# Designing a minibinder against a peptidase A1 domain

A tryptophan, with its broad indole ring, stood out from one strand of the site in this study. The target was a peptidase A1 domain-containing protein from the gambiae species complex, and the binder was a 63-residue miniprotein that met it with a helix and several strands.

Target sequence: MNFFCDYEDSCSATSYESSVRSSMQWPISKKSVIKLPIGDRTKPYSSLLVATGSAISFLAVNRKKLPNLRHKDAMAWKCNPDGIVHTLGTATYNLCFGRTTIKHEFHLVHNLVNLEYDGMLGCDFVVKYGCSINFERYLITMNFD

Starting binder: MEEEIEKHIIKFFKPKKVEKLDEPNTFQLTLKSGKKIIFKLSYLEKIGSDPPDIDFFFEIEEN

Co-folded model of the target and the binder:
Amino acid sequence: MNFFCDYEDSCSATSYESSVRSSMQWPISKKSVIKLPIGDRTKPYSSLLVATGSAISFLAVNRKKLPNLRHKDAMAWKCNPDGIVHTLGTATYNLCFGRTTIKHEFHLVHNLVNLEYDGMLGCDFVVKYGCSINFERYLITMNFD
Amino acid sequence: MEEEIEKHIIKFFKPKKVEKLDEPNTFQLTLKSGKKIIFKLSYLEKIGSDPPDIDFFFEIEEN
């Protein structure tokens, strides 16, 4: 059980305010992967690794042309072991947690190094929504505004 | 760097114990229940950054 959940239903001391926030729990796999539709609720489930050590979020896309891509943020990343990931730029997508939709910015890539995931949710998501992961109940808790 | 990784694991996952294993980039977490899980670390380095901009992620295996 997440230790933060023991105190007045607050999920994070640093993110706690008097404002009302919606707590959502979502299934997370043994490999720290969540699955959800991206775009709209009718889309097939995509897999996202919750990557608490990454400052940014990544989304792998098909090699087809990507309208509305913001190219100014394109960059290259060296991945250990020896792999190179090229981001194409950024775009904002809808993350569909059931009937709750969260817009989130992703740095787009043609593929991820190991191809087990469709993308990664980094600290830009995890910190923003005060996320906590329970590997005994296999749940991630998120606090949406 | 390994000390910073262990501090990060403690901050976000709050295990009972974390141990660096002999295998490179490998950590074992003991959860408060006694359950053990294996974290495999991968680094992400932004090419051309100065100073070096290094992130990471974990892939998880059950022990």

All structures and binding effects described here came from calculation, and none from experiment. Each variant was made from the working design, the best up to that point, and compared with it.

In the starting model, the binder's third strand paired with the target backbone on either side of that tryptophan, Trp77. Its fourth strand ran along target Gly53 and Ser54, while its helix lay against target Thr52 and Phe135.

1. Changing binder histidine 8 to asparagine was predicted to diminish binding greatly. From the helix, His8 had rested against target Thr52 and hydrogen-bonded to it, whereas the variant could not be placed on the target with confidence. Asparagine can also form hydrogen bonds, so the reach and flat surface of the imidazole ring may have been what was missed. His8 was retained.

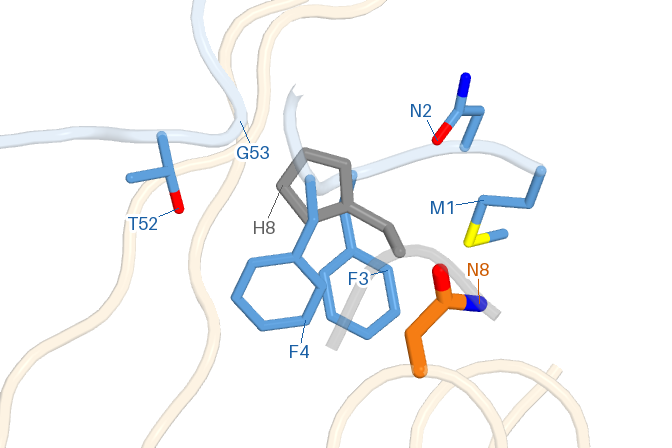
Binder histidine 8 to asparagine near target Phe4, Thr52 and Gly53, with the old side chain in gray, the new one in orange and target residues in blue. Throughout, dashed lines are the polar contacts of just the one model drawn; only those that persist from model to model count as bonds in the text.

2. With serine 42 changed to arginine and aspartate 53 to lysine, the modelled interface improved. Ser42, in the third strand, had only grazed target Asn80; the longer arginine hydrogen-bonded to that residue's backbone and lay against Pro81. In the fourth strand, Asp53 had scarcely reached target Trp77, but lysine settled against it, as its methylene chain can do on an aromatic ring. Binder Glu59 and Glu62 lost hydrogen bonds to target Tyr117 and Tyr138, respectively. Neither change could be credited alone, and both entered the working design.

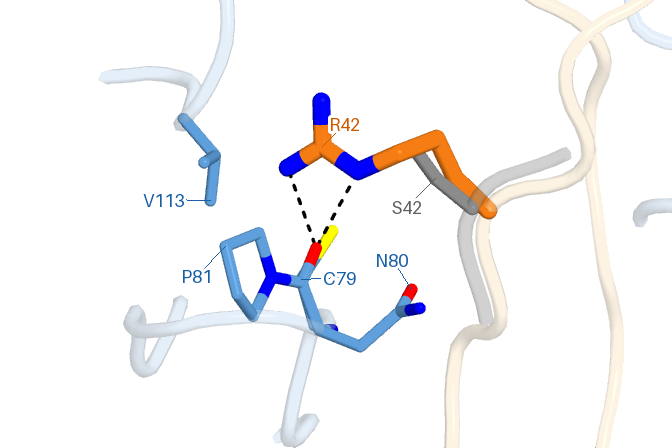
Binder serine 42 to arginine, shown with target Cys79, Asn80 and Pro81.

3. The variant changing glutamate 62 to lysine ranked lower. Near the end of the fourth strand, Glu62 had lain against target Lys30 and formed a salt bridge with it. Lysine put one positive charge beside another, and this exchange of attraction for repulsion probably explained the decline. The glutamate stayed.

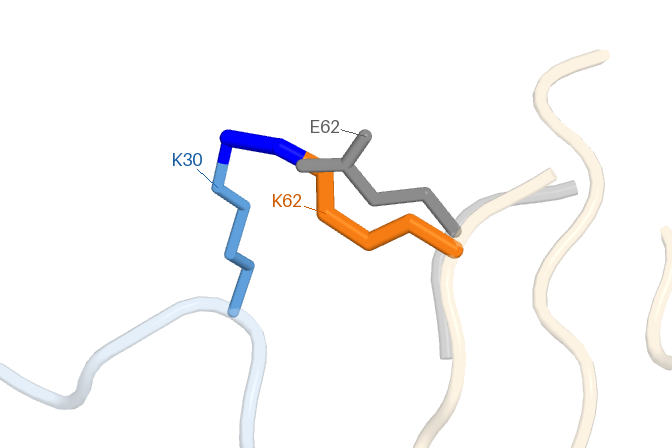
Binder glutamate 62 to lysine beside target Lys30.

4. Changing phenylalanine 57 to leucine made the design far less likely to bind, by the model. The ring had projected from the fourth strand into a hydrophobic patch formed by target Leu49, Cys79 and Met120. With leucine, no reliable bound arrangement emerged. Nonpolar character alone was apparently insufficient, perhaps because the smaller side chain could not fill the space. Phe57 was kept.

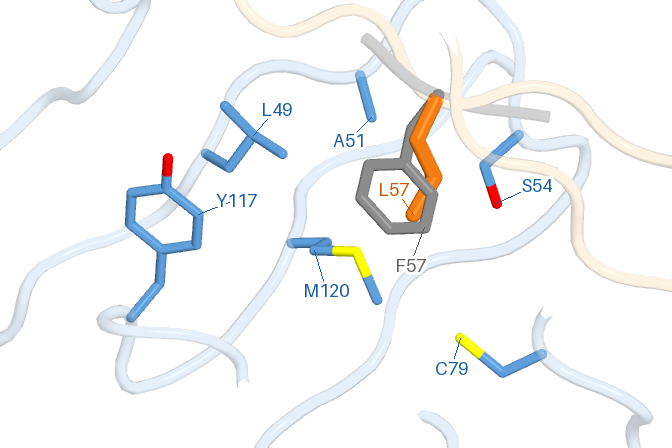
Binder phenylalanine 57 to leucine among target Leu49, Ala51, Cys79 and Met120.

5. When isoleucine 54 was changed to valine, predicted binding was essentially unchanged. This fourth-strand residue had only brushed Met1, Asn2 and Phe4 at the target's amino terminus, and valine made no lasting contact. The missing methyl group seemed to have contributed little. The working design kept its isoleucine.

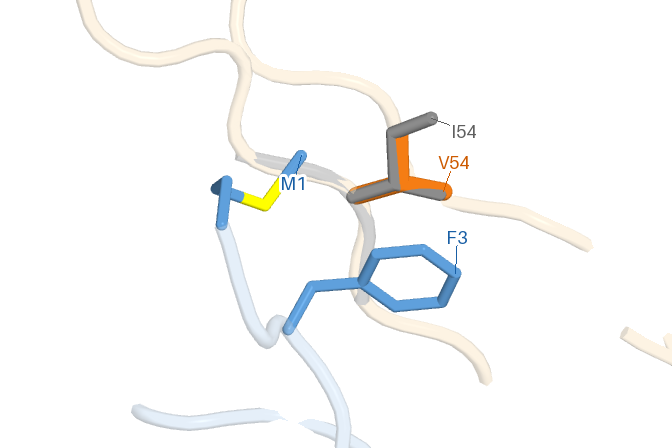
Binder isoleucine 54 to valine near target Met1 and Phe3.

6. A change of lysine 46 to histidine left the ranking about where it was. Both side chains lay against target Met75 and Trp77 from the third strand. A methylene chain and an imidazole ring evidently covered this surface comparably, which suggested that a full positive charge was not needed. The change was not adopted.

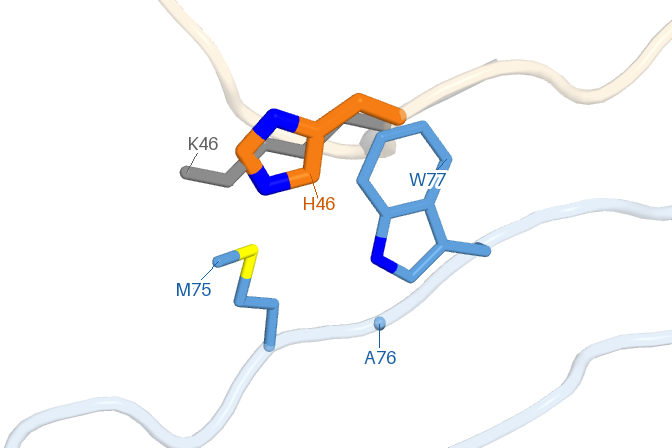
Binder lysine 46 to histidine, with target Met75, Ala76 and Trp77.

7. Changing phenylalanine 13 to tyrosine was predicted to boost binding. The helix residue had nestled against target Thr52, Ile133 and Phe135. Tyrosine preserved these contacts and added a hydrogen bond to Thr52, while neighboring binder Phe12 gained contact with target Cys123. The hydroxyl probably helped because it found a polar partner without displacing the ring from its nonpolar surroundings. Tyr13 was carried forward.

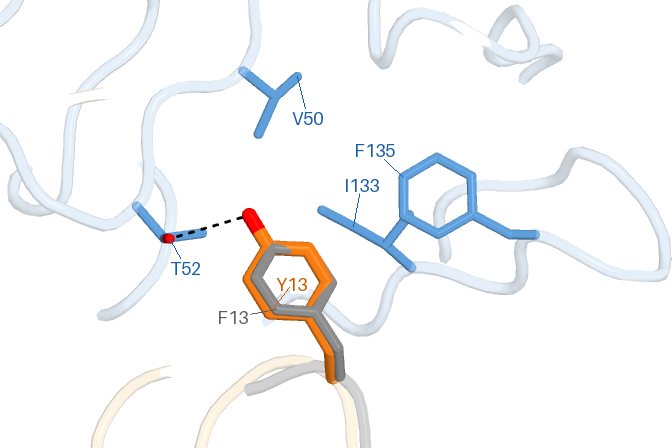
Binder phenylalanine 13 to tyrosine among target Val50, Thr52, Ile133 and Phe135.

8. The modelled interface neither improved nor deteriorated appreciably when glutamate 4 was changed to valine. Early in the helix, Glu4 had made only glancing contact with target Met1. Valine leaned on target Phe3, and binder Ile54 gained a backbone hydrogen bond with target Asn2. These additions brought no clear benefit, possibly because the target's terminal segment was a loose surface to bind against. Glu4 remained.

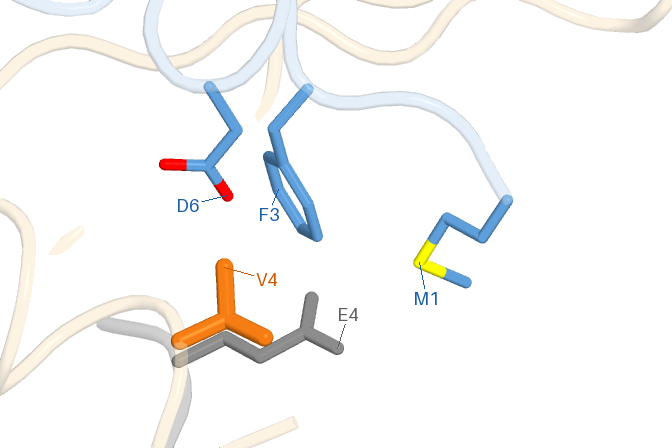
Binder glutamate 4 to valine near target Met1, Phe3 and Asp6.

9. With phenylalanine 12 changed to tyrosine, the design ranked about the same. From the helix, Phe12 had touched target Thr52, Cys123, Val126 and Val127, and tyrosine kept only Thr52 and Val126. Unlike the hydroxyl at position 13, this one made no hydrogen bond to the target, so the largely nonpolar patch seemed to tolerate it without rewarding it. The phenylalanine was left in place.

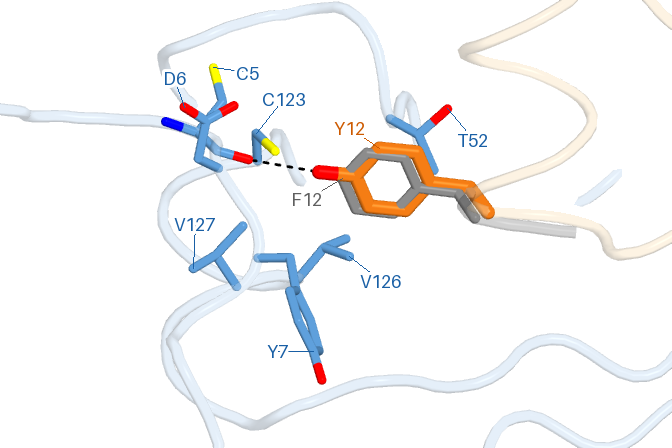
Binder phenylalanine 12 to tyrosine, shown with target Thr52, Cys123, Val126 and Val127.

10. Changing lysine 35 to leucine and arginine 42 back to serine sharply reduced predicted binding. Lys35, in the third strand, had hydrogen-bonded to target Tyr138; leucine has no polar tip and merely skimmed Phe135. Serine gave up the arginine's hold on the target's Asn80 backbone and Pro81. Binder Ser33 also lost its backbone hydrogen bond to target Glu136. Polar links were thus removed at both ends of the strand, although their separate costs could not be resolved. Both changes were dropped.

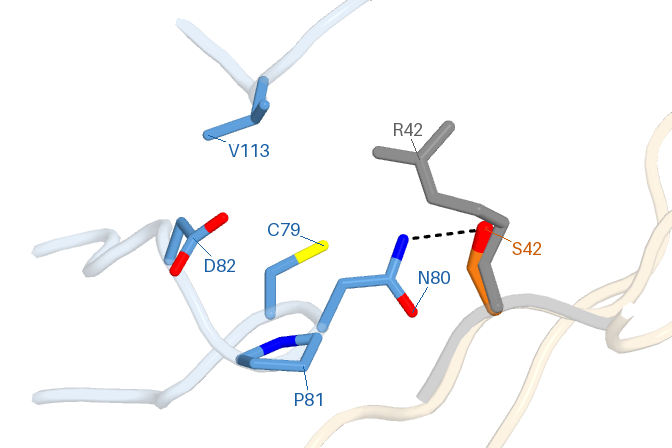
Binder arginine 42 to serine near target Asn80, Pro81 and Asp82.

11. A variant combining histidine 8 to phenylalanine with isoleucine 60 to phenylalanine ranked much lower. Phe8 touched target Cys5, Thr52 and Gly53 but could not supply the histidine's hydrogen bond to Thr52. In the fourth strand, Phe60 kept the isoleucine's contacts with target Lys31 and Phe135 and added Ser32. Meanwhile, binder Tyr13 no longer rested against target Thr52 or Ile133. The larger rings may have unseated the helix, but the pairing obscured which was responsible. Neither was kept.

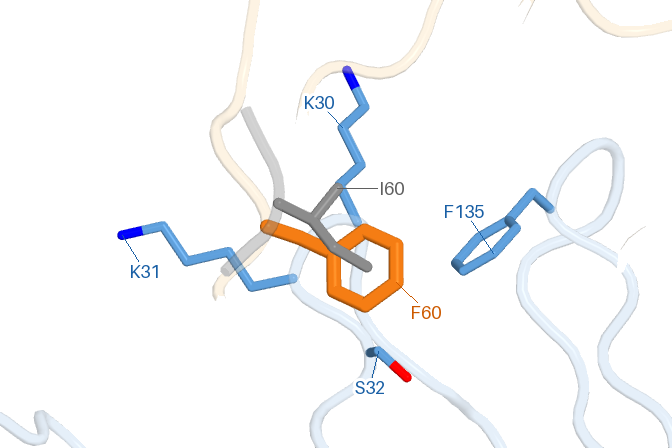
Binder isoleucine 60 to phenylalanine, with target Lys31, Ser32 and Phe135.

12. When histidine 8 alone was changed to tyrosine, the modelled interface deteriorated markedly. Histidine had lain against target Phe4 and Thr52. Tyrosine lay against Cys5, Thr52 and Gly53, still hydrogen-bonded to Thr52, and added bonds to the backbone of Thr52 and Gly53. However, binder Phe12 lost target Cys123, and binder Tyr13 lost target Ile133. Taken with the asparagine and phenylalanine variants, this suggested that the position depended on histidine's size and shape as well as its hydrogen bonding. His8 stayed.

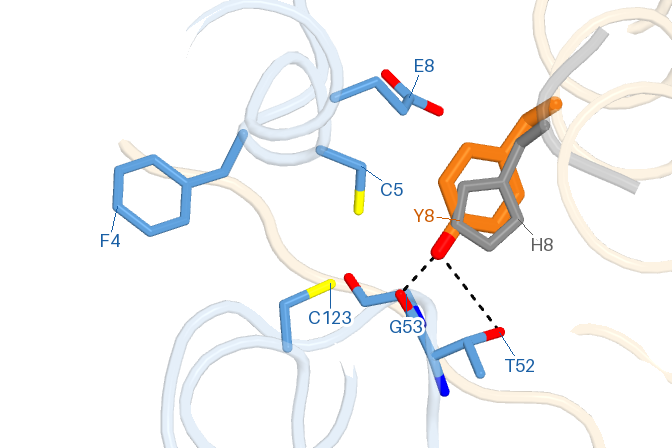
Binder histidine 8 to tyrosine near target Phe4, Cys5, Thr52 and Gly53.

13. Changing aspartate 55 to leucine made the design more likely to bind, by the model. This fourth-strand aspartate had touched target Ser54 and Trp77 and hydrogen-bonded to the backbone of Ala55. Leucine gave up that bond but fitted against target Ser54, Ala55, Ile56, Phe58 and Trp77, and binder Leu44 also came against Phe58. A branched hydrocarbon probably suited this mostly nonpolar hollow better than a carboxylate, which is costly to withdraw from water. Leu55 joined the working design.

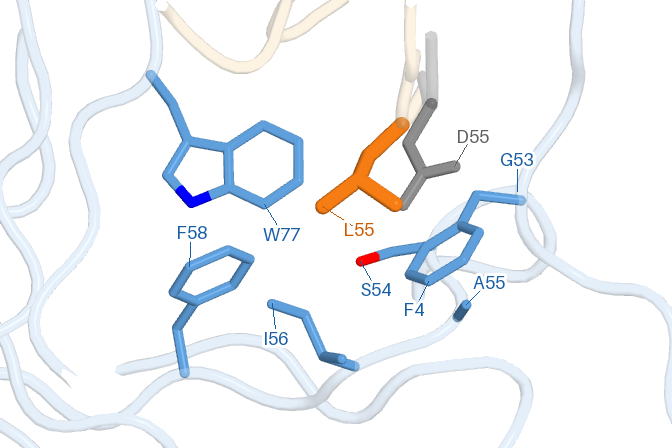
Binder aspartate 55 to leucine among target Ser54, Ala55, Ile56, Phe58 and Trp77.

14. Together, the changes methionine 1 to threonine and leucine 44 to isoleucine were predicted to diminish binding substantially. The binder's first residue had rested on the target's own Met1, which threonine hardly reached. In the third strand, Ile44 kept the leucine's contacts with target Trp77 and Cys79 but exchanged Phe58 for Met120. Adjacent binder Tyr43 lost part of its hold on target Asn80. Branching closer to the backbone may have disturbed the strand's fit, though the terminal change could also have contributed. The pair was set aside.

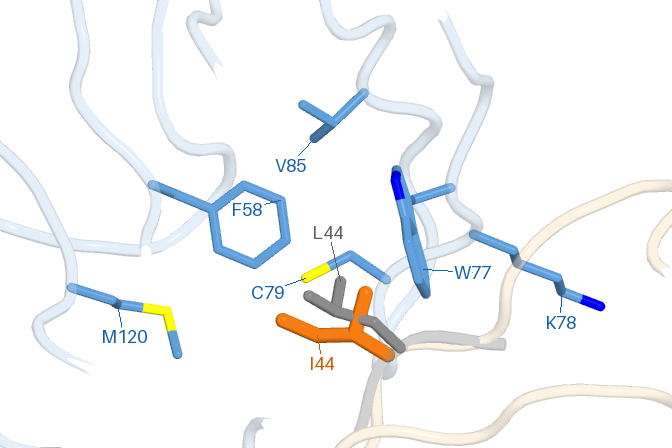
Binder leucine 44 to isoleucine, shown with target Phe58, Trp77, Cys79 and Met120.

15. Predicted binding was greatly reduced by changing phenylalanine 39 to tyrosine and glutamate 45 to lysine, both in the third strand. Phe39 had lain against target Phe135, but tyrosine was left almost out of contact. Lys45 preserved the backbone hydrogen bond with target Lys78. In the binder helix, Phe12 lost target Val127, and Tyr13 slipped off target Thr52 and Ile133. The new hydroxyl may have disturbed the aromatic cluster around Phe135, and the charge reversal beside Lys78 may also have been unfavorable; neither was tested alone. The working design took neither change.

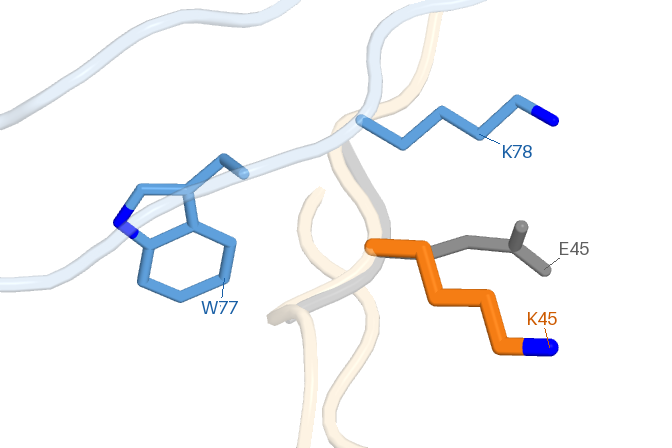
Binder glutamate 45 to lysine beside target Trp77 and Lys78.

16. Changing leucine 55 to glutamine gave a design that ranked lower. Glutamine hydrogen-bonded to target Ser54 and the Ala55 backbone and still touched Trp77, but it lost the leucine's contacts with Ile56 and Phe58. Since both aspartate and neutral glutamine fell short of leucine, nonpolar filling appeared to be worth more here than hydrogen bonds. Leu55 was retained.

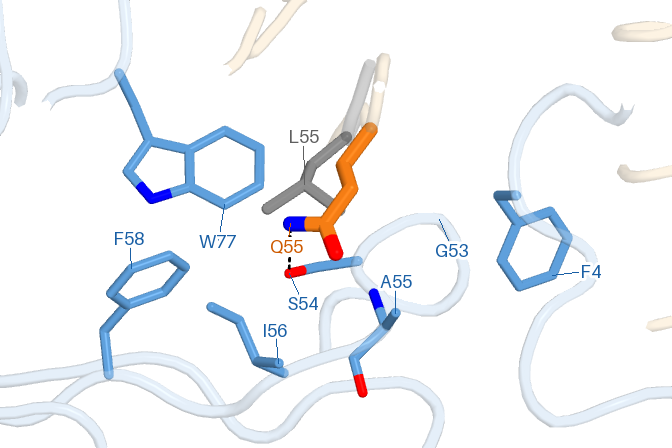
Binder leucine 55 to glutamine among target Ser54, Ala55, Ile56, Phe58 and Trp77.

17. With tyrosine 43 changed to histidine, predicted binding held roughly steady. Both residues lay against target Asn80 and paired with it backbone to backbone, and histidine also offered it a side-chain hydrogen bond. This third-strand position probably worked mainly through its backbone, leaving some freedom in the choice of ring. Tyr43 remained.

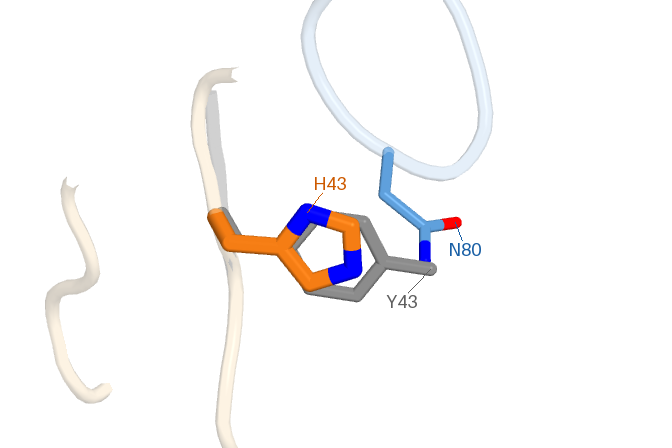
Binder tyrosine 43 to histidine next to target Asn80.

18. The change of phenylalanine 57 to lysine ranked far lower. In the working design, the ring had been seated among target Leu49, Ala51, Leu115 and Met120, and with lysine the model found no dependable way to position the binder. A flexible, charged chain was presumably ill suited to this hydrophobic pocket. As leucine had fared similarly, the position seemed to need aromatic bulk. Phe57 was kept.

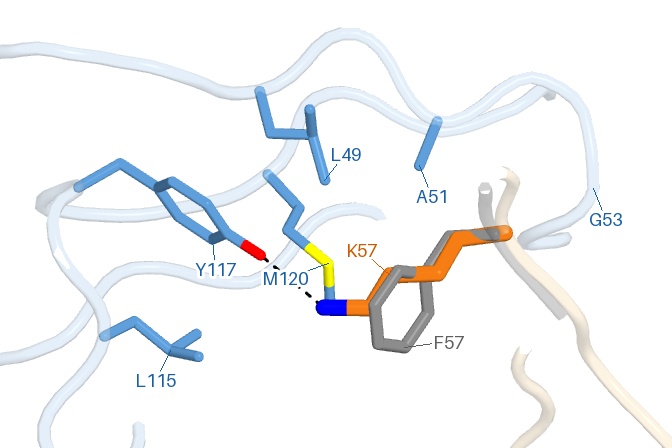
Binder phenylalanine 57 to lysine, with target Leu49, Ala51, Leu115 and Met120.

The best design overall was the one reached in variant 13. It carried serine 42 to arginine, aspartate 53 to lysine, phenylalanine 13 to tyrosine and aspartate 55 to leucine. It ranked far higher than the starting binder, and its interface was predicted with confidence.

Final binder: MEEEIEKHIIKFYKPKKVEKLDEPNTFQLTLKSGKKIIFKLRYLEKIGSDPPKILFFFEIEEN

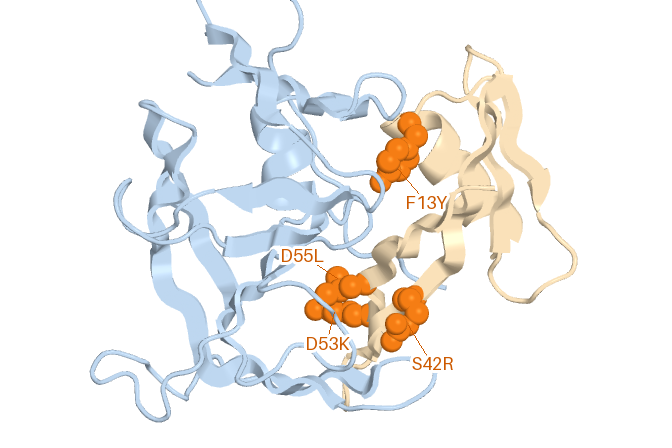
The whole final complex, with the target in pale blue, the binder in pale orange and the side chains that differ from the start as orange spheres.

Against this target, the predictions favored well-fitted hydrophobic side chains on the binder's fourth strand: phenylalanine at 57 for the pocket at target Leu49 and Met120, and leucine at 55 beside target Ile56, Phe58 and Trp77. On the helix, they favored histidine at 8 and tyrosine at 13, each hydrogen-bonded to target Thr52, with an aromatic ring at 12. Binder position 62 was best left acidic, opposite target Lys30.

The third strand supplied backbone pairing with target Ala76, Lys78 and Asn80 throughout the working designs. Binder Lys35, Phe39, Arg42, Leu44, Glu45, Lys53 and Ile60 were reasonable residues to preserve, although the evidence for each came only from paired changes. Binder positions 4, 43, 46 and 54 tolerated the substitutions tried.

The predictions argued against a smaller or charged side chain at 57, a polar one at 55, a positive one at 62, and either shrinking or enlarging His8. An added hydrogen bond was favored where the existing packing survived, as at 13, and disfavored where that packing was given up, as at 8 and 55.